The surface covered by the binder was a stretch of β-sheet and an adjoining aspartate-rich loop on an HMA domain-containing protein from Bacteroidota. The binder was a helical minibinder of 79 residues. All complex structures were predicted, and the effects on binding were computed from them rather than measured.

Target sequence: MVEVFKTNVQENFNAEYLLHHLRQKFPECRINFDLDDCDRILRLEGPSVCSVTVAELLGIHGFTCAILD

Starting binder sequence: NSEREAFEAYLRVQLRRAKRAYVRQGPAARPEYRRMLGILKRLAKAWGFTKREFIIIVFDVWDEVRAEARRRRRRGGGQ

Predicted structure:
């Protein structure tokens, strides 16, 4: 399953920091940011992606995260 | 159905060209890449693709181009 999110993550070091935590939470997922997109896209691809958990994790670190419709 | 597939193939060609150029040229090419991405996103919408469908294609292309770049670096470094 693939889930894509709009975020407000702008800087690479923030993306790398979040990726570290996301990969620990979702170790079976392929997780990437595309900060070149104006919506600062986050993709998770894997067997069990929980969008609520992803949004909460970003929110704890001060970033917004919403499902891309 | 075949029209949508033909457009998707065209879209992937354009995205590969844009991403390869960005990888080769580095940060200076970022504004041109973003402009092209915006154009292609709008065109995909006109062809009935959702934002989600477009973004998934962009990541597929990115994965391809990244894999190409890694293979080229290993061969260059190993020789």
């Amino acid at each position: 399953m693939v889930e894509v999110f709009k975020t407000n993550v702008q800087e690479n070091f923030n993306a790398e920091y979040l990726l570290h935590h996301l990969r620990q939470k979702f170790p079976e997922c392929r997780i990437n940011f595309d900060l070149d997109d104006c919506d600062r896209i986050l993709r998770l691809e894997g067997p069990s992606v929980c969008s609520v958990t992803v949004a909460e994790l970003l929110g704890i670190h001060g970033f917004t995260c919403a499902i891309l419709d | 159905n075949s029209e949508r597939e033909a457009f998707e193939a065209y879209l992937r060609v354009q995205l590969r060209r844009a991403k390869r150029a960005y990888v080769r040229q580095g940060p200076a090419a970022r504004p041109e890449y973003r402009r092209m991405l915006g154009i292609l996103k709008r065109l995909a919408k006109a062809w009935g693709f959702t934002k989600r469908e477009f973004i998934i294609i962009v990541f597929d292309v990115w994965d391809e181009v990244r894999a190409e770049a890694r293979r080229r670096r290993r061969r260059g470094g190993g020789q």

In the starting model, the binder's third helix lay across the target's strands, meeting hydrophobic residues such as Val2, Val4 and Ile41 and the charged Glu3, Arg30 and Arg43. The first two helices faced Asp36 and Asp37 of the target's loop. Each variant was made from, and compared with, the best design so far, here called the template.

## Variant 1: G76P

Gly76, in a loop near the binder's C-terminus, had no lasting contact with the target. The calculation was indifferent to G76P, and the template was retained. Proline made no steady contact either, suggesting that stiffening this tail mattered little to the interface.

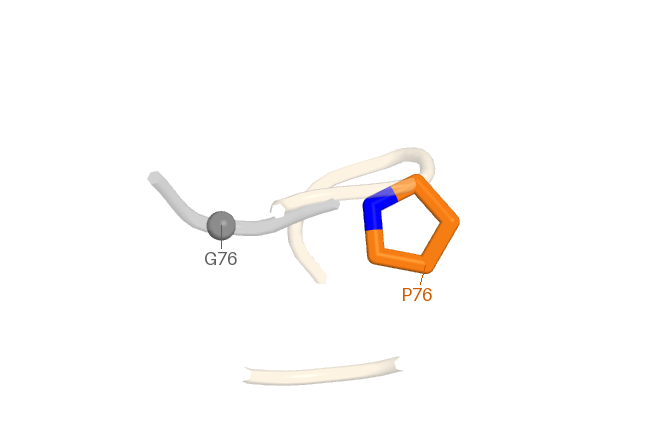
G76P, with the old binder laid onto the new pose and no target residue in range; close-ups show the old side chain in gray, the new in orange and target residues in blue. Here and below, any dashes link polar atoms that lie close in one sampled model; the text counts only contacts that most of the models share.

## Variant 2: F59E

F59E replaced a ring on helix 3 that rested against target Asn32, Phe33, Asp34, Ile41 and Arg43. The variant was predicted to bind worse and could not be placed reliably on the target. Glutamate probably gave up broad nonpolar packing while bringing a negative charge near target Asp34.

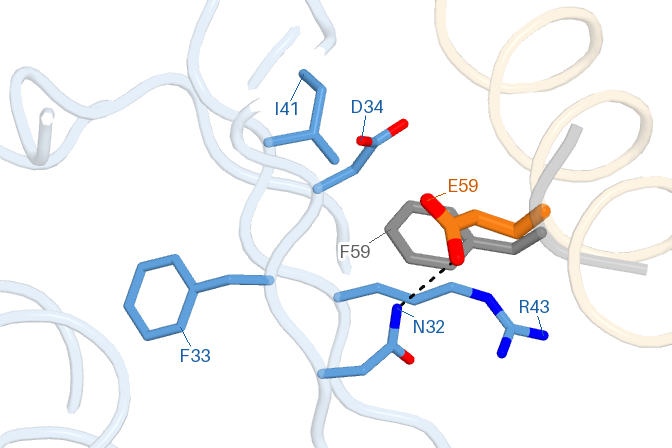
F59E beside target Asn32, Phe33, Asp34, Ile41 and Arg43.

## Variant 3: R34Y

Binder Arg34, on helix 2, hydrogen-bonded to the backbone of target Leu35 and Asp36 and leaned on Asp36, although it lay near the like charge of target Arg40. R34Y was disfavored by the calculation, leaving the binding mode uncertain. A rigid aromatic ring may have fitted poorly against the loop.

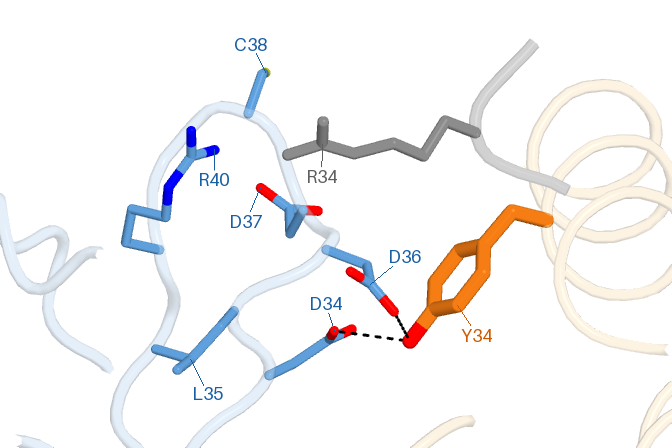
R34Y with target Asp34 through Cys38 and Arg40.

## Variant 4: D63E

D63E lengthened a helix 3 side chain that formed salt bridges with target Arg30 and Arg43. The substitution was expected to reduce affinity, and no dependable pose emerged. Since the charge was conserved, the extra methylene may have carried the carboxylate out of position between the arginines.

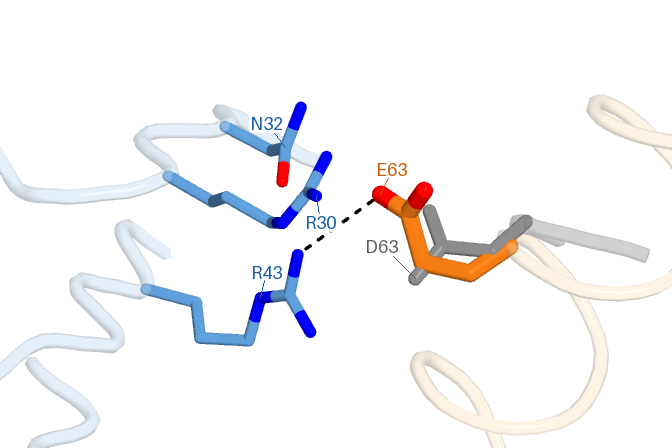
D63E near target Arg30, Asn32 and Arg43.

## Variant 5: R30Y/K51N/R52M

In the template, binder Arg30 paired with target Asp36, and binder Lys51 lay against target Leu68. Binder Arg52 engaged the target's Val2 backbone, Glu3 carboxylate and Val4 side chain. By the model, R30Y/K51N/R52M was less likely to bind, and its placement was unresolved. Removing three positive charges opposite a largely acidic surface was a plausible cause, but no single substitution could be blamed.

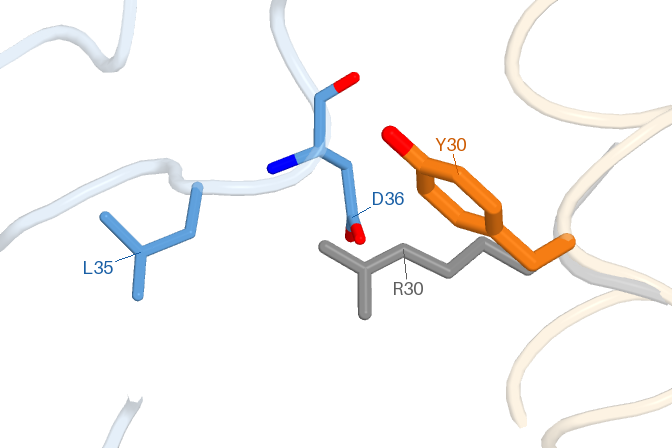
R30Y, laid onto the earlier design's pose, with target Leu35 and Asp36.

## Variant 6: R12K

R12K exchanged basic residues at a helix 1 position with no stable target contact. Predicted binding was essentially unchanged, so the starting design remained the template. Lys12 also stayed clear of the target, and binder Arg52 lost its packing against target Val4 at no evident cost.

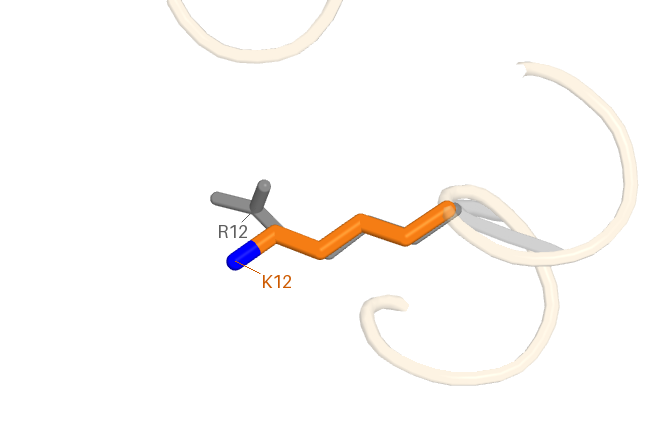
R12K, with no target residue close enough to draw.

## Variant 7: I55R

Ile55, on binder helix 3, made hydrophobic contact with target Val4, Ile41 and Leu68. The calculation favored I55R, which became the template. Arg55 still lay against Ile41 and Leu68 and added salt bridges to target Asp37 and Asp39, while binder Lys41 lost its bridge to Asp37. Arginine's aliphatic stem and charged tip apparently suited this boundary between hydrophobic and acidic surface.

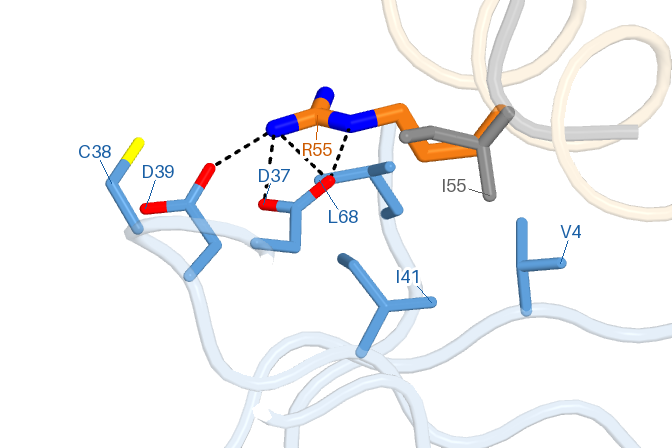
I55R among target Val4, Asp37, Asp39, Ile41 and Leu68.

## Variant 8: R55M

R55M put a long, neutral side chain in place of the arginine that bridged target Asp37 and Asp39. This variant was predicted to bind worse and was set aside. Met55 touched target Asp37, Ile41 and Leu68, and binder Leu37 and Lys41 regained their contacts with Asp37. A nonpolar group was presumably a poorer neighbor for the carboxylates.

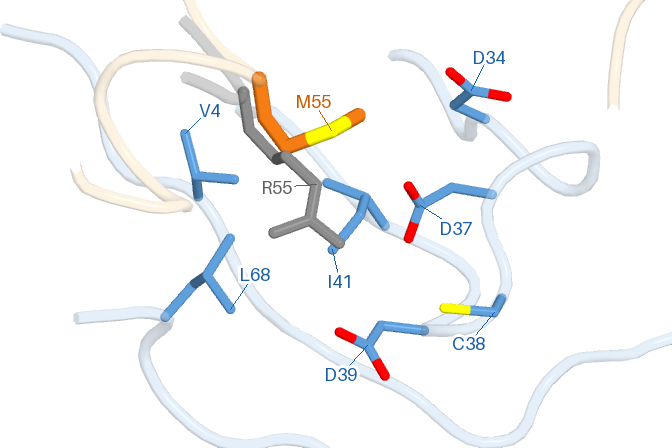
R55M with target Asp37, Asp39, Ile41, Leu68 and nearby residues.

## Variant 9: R34E/R52A/F59Y

R34E/R52A/F59Y altered three contact sites: binder Arg34 at target Asp36, binder Arg52 at target Val2 through Val4, and binder Phe59 at target Asp34, Ile41 and Arg43. The combination was strongly disfavored by the calculation and gave no trustworthy complex. Repulsion from the acidic loop, loss of the Arg52 interactions and a hydroxyl at a packed site could each have contributed.

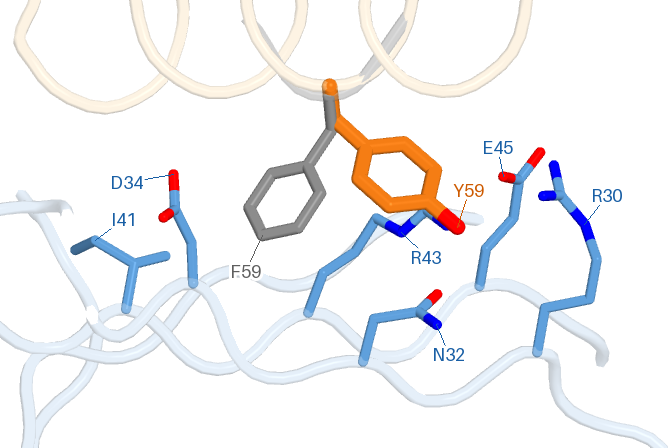
F59Y, laid onto the earlier design's pose, near target Asn32, Asp34, Ile41 and Arg43.

## Variant 10: R55S

R55S shortened the side chain that reached target Asp37, Asp39, Ile41 and Leu68. It was expected to enhance affinity and was carried forward. Ser55 only grazed Asp37, Ile41 and Leu68, but contacts shifted along the loop. Binder Arg34 gained a salt bridge to target Asp36, and binder Leu37 settled against target Asp36 and Asp37. Meanwhile, binder Tyr22 left Asp36, and binder Arg30 lost a hydrogen bond to the target's Leu35 backbone. Serine's own contacts did not explain the gain, though its small size may have let helix 2 sit more favorably.

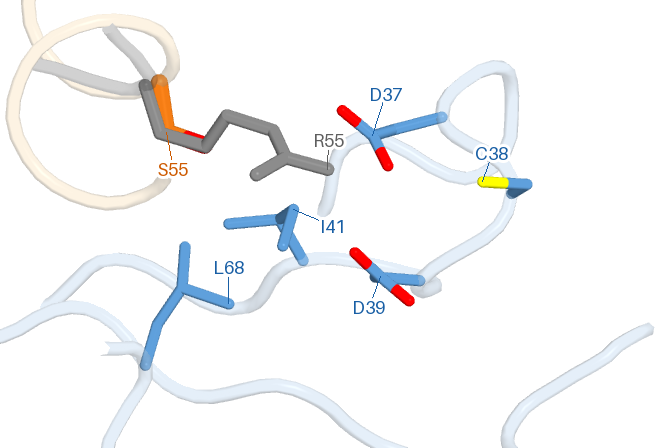
R55S beside target Asp37, Cys38, Asp39, Ile41 and Leu68.

## Variant 11: L37K

Binder Leu37, on helix 2, now rested on target Asp36 and Asp37. L37K left expected affinity about the same and was not adopted. Lys37 formed a salt bridge with target Asp34, but losses elsewhere may have offset it: binder Tyr33 no longer packed against target Asp36, and binder Lys41 and Arg52 lost their bridges to target Asp39 and Glu3, respectively.

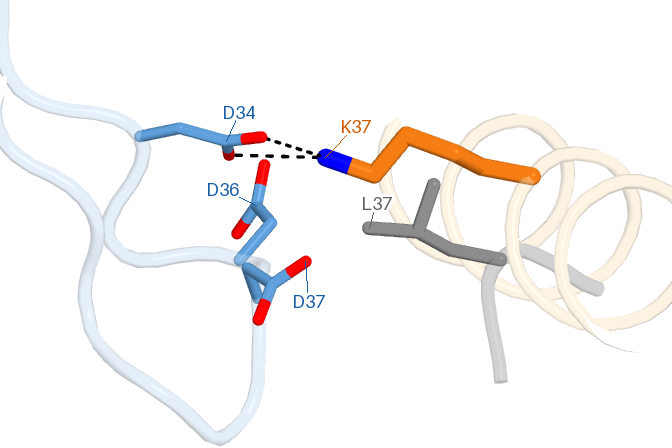
L37K facing target Asp34, Asp36 and Asp37.

## Variant 12: F59P

F59P placed proline where the binder's phenylalanine covered target Asn32 through Asp34, Ile41 and Arg43. The model found this variant far less likely to bind and gave it no well-defined pose. Proline removed the aromatic surface and, lacking a backbone amide hydrogen, probably disturbed helix 3 as well.

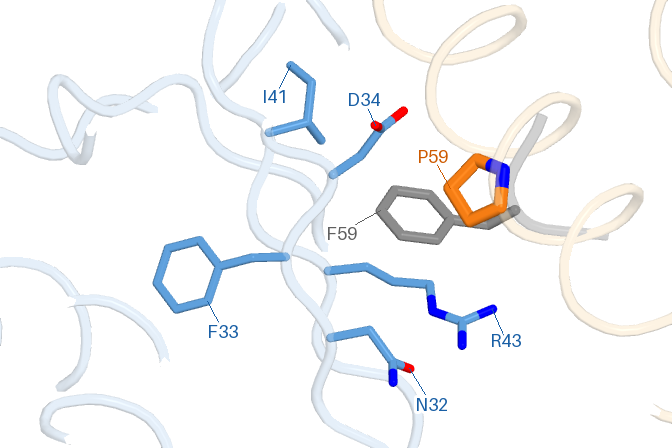
F59P, laid onto the earlier design's pose, with target Asn32 through Asp34, Ile41 and Arg43.

## Variant 13: W62M

Binder Trp62, one helical turn beyond Phe59, lay against target Asn32, Phe33 and Asp34. The W62M variant was predicted to bind better and became the template. Met62 retained only the contact with Asp34, so added packing was not the explanation. A slimmer, flexible side chain may have been easier to accommodate on this rather polar patch.

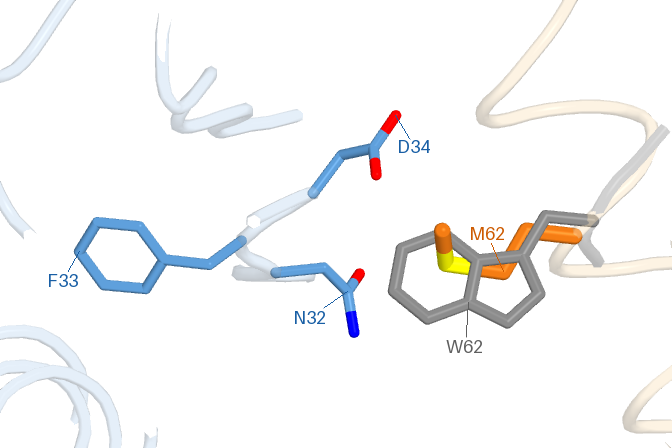
W62M next to target Asn32, Phe33 and Asp34.

## Variant 14: S55R

With Met62 in place, S55R restored arginine where serine made only glancing contact with target Asp37, Ile41 and Leu68. The calculation disfavored the reversal, and Ser55 was kept. The salt bridges to target Asp37 and Asp39 returned, as did the earlier contacts of binder Tyr22 and Arg30, but binder Arg34 and Leu37 lost what they had gained in variant 10. The binder's overall seating on the loop seemed to outweigh the local ion pairs.

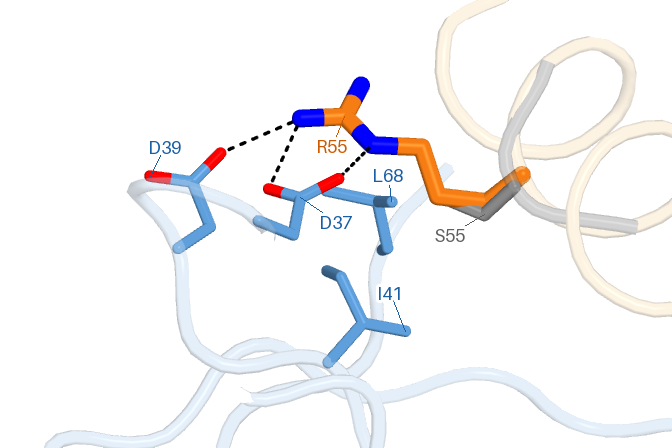
S55R with target Asp37, Asp39, Ile41 and Leu68.

## Variant 15: A6R/R52K/R73S

Of the binder residues replaced in A6R/R52K/R73S, only Arg52 consistently touched the target, at Val2, Glu3 and Val4. The set was expected to reduce affinity sharply. Lys52 kept the Val2 backbone hydrogen bond and the Val4 packing but lacked the Glu3 salt bridge, while Arg6 and Ser73 stayed off the interface. Bridges from binder Arg34 to target Asp36 and from binder Lys51 to target Asp39 also disappeared. Weaker charge pairing was a likely cause, although the effect of R52K was not isolated.

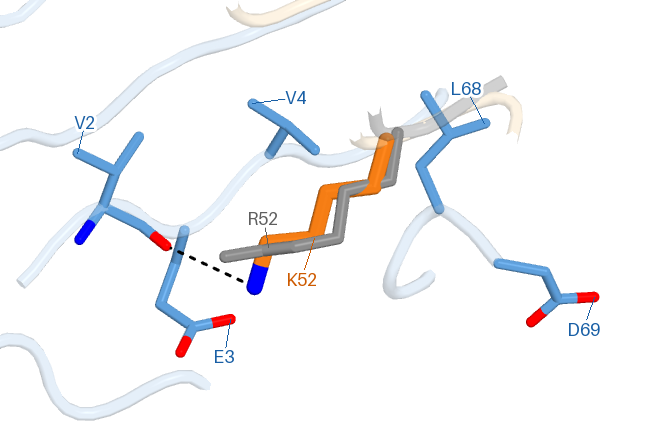
R52K near target Val2, Glu3, Val4, Leu68 and Asp69.

## Variant 16: V13A/K19R/R34V

Binder Val13 and Lys19, on helix 1, had no persistent target contacts, whereas binder Arg34 packed and paired with target Asp36. V13A/K19R/R34V was more likely to bind, by the model, and all three substitutions were kept. Val34 merely brushed Asp36, but Arg19 now formed a salt bridge to it, and binder Tyr22 regained its hydrogen bond and packing there. Ala13 made no steady contact. Helix 1 appeared to take over part of the hold on Asp36, though the credit could not be apportioned.

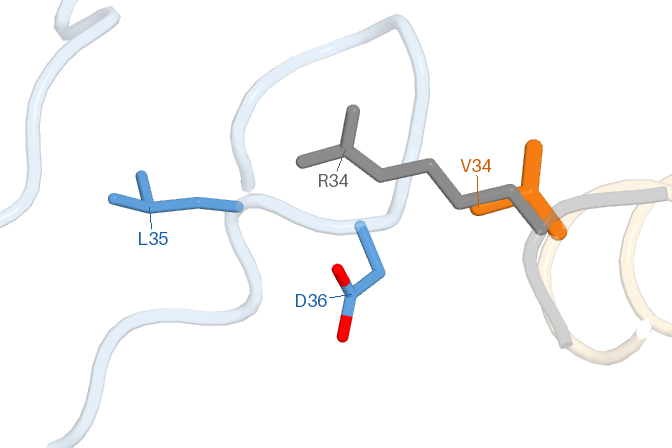
R34V beside target Leu35 and Asp36.

## Variant 17: Y33S

Y33S removed a helix 2 ring that lay against target Asp36. The variant was predicted to bind worse, so Tyr33 stayed. Ser33 hydrogen-bonded to Asp36 and binder Leu37 regained contact with target Asp37, but binder Arg52 lost its bridge to target Glu3. Another hydrogen bond to an already well-partnered carboxylate was perhaps worth less than the ring's packing.

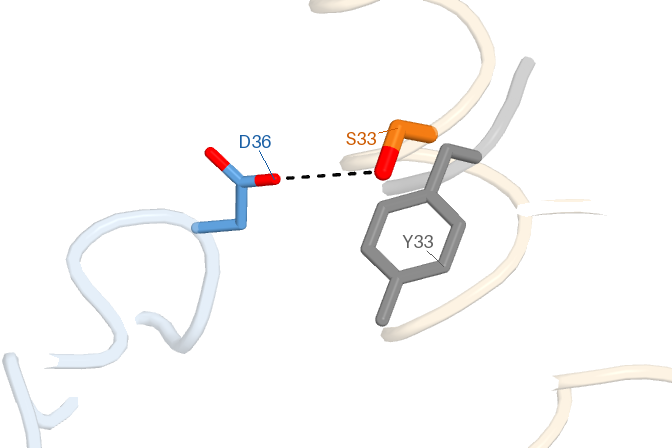
Y33S with target Asp36.

## The resulting design

The best design overall was variant 16, which carried V13A/K19R/R34V/I55S/W62M relative to the start. It was predicted to bind far better than the starting design, and its interface was modelled with confidence.

Final binder sequence: NSEREAFEAYLRAQLRRARRAYVRQGPAARPEYVRMLGILKRLAKAWGFTKREFSIIVFDVMDEVRAEARRRRRRGGGQ

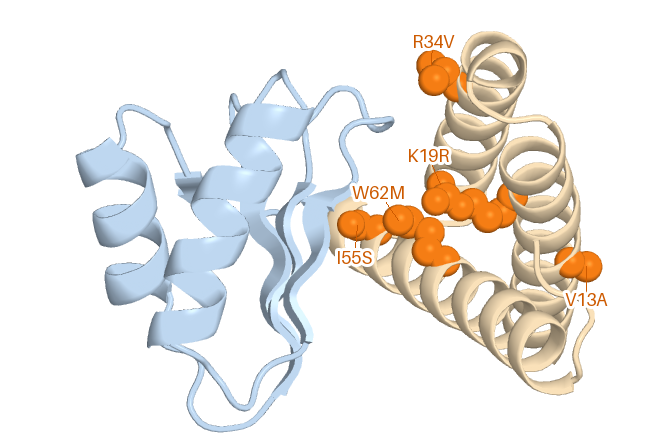
The whole final complex, with the target in pale blue, the binder in pale orange and side chains that differ from the start as orange spheres.

At the target's acidic loop, the predictions favored basic side chains supported by tyrosines. Binder Arg19, Tyr22, Arg30 and Tyr33 surrounded target Asp36, binder Lys41 paired with target Asp37 and Asp39, and binder Lys51 reached target Asp39 and Leu68. Across the sheet, the favored arrangement had phenylalanine at binder position 59 for broad packing, aspartate at 63 for target Arg30 and Arg43, arginine at 52 for target Val2 through Val4, and isoleucine at 56 against target Val2.

More contacts were not always preferred: the calculation favored a small, polar serine at binder position 55 and methionine over tryptophan at 62, and it accepted valine at 34 alongside Ala13 and Arg19. It argued against glutamate or proline at 59, glutamate at 63, tyrosine at 34 and serine at 33, and it disfavored every tested combination that replaced Arg52, even when lysine preserved the charge.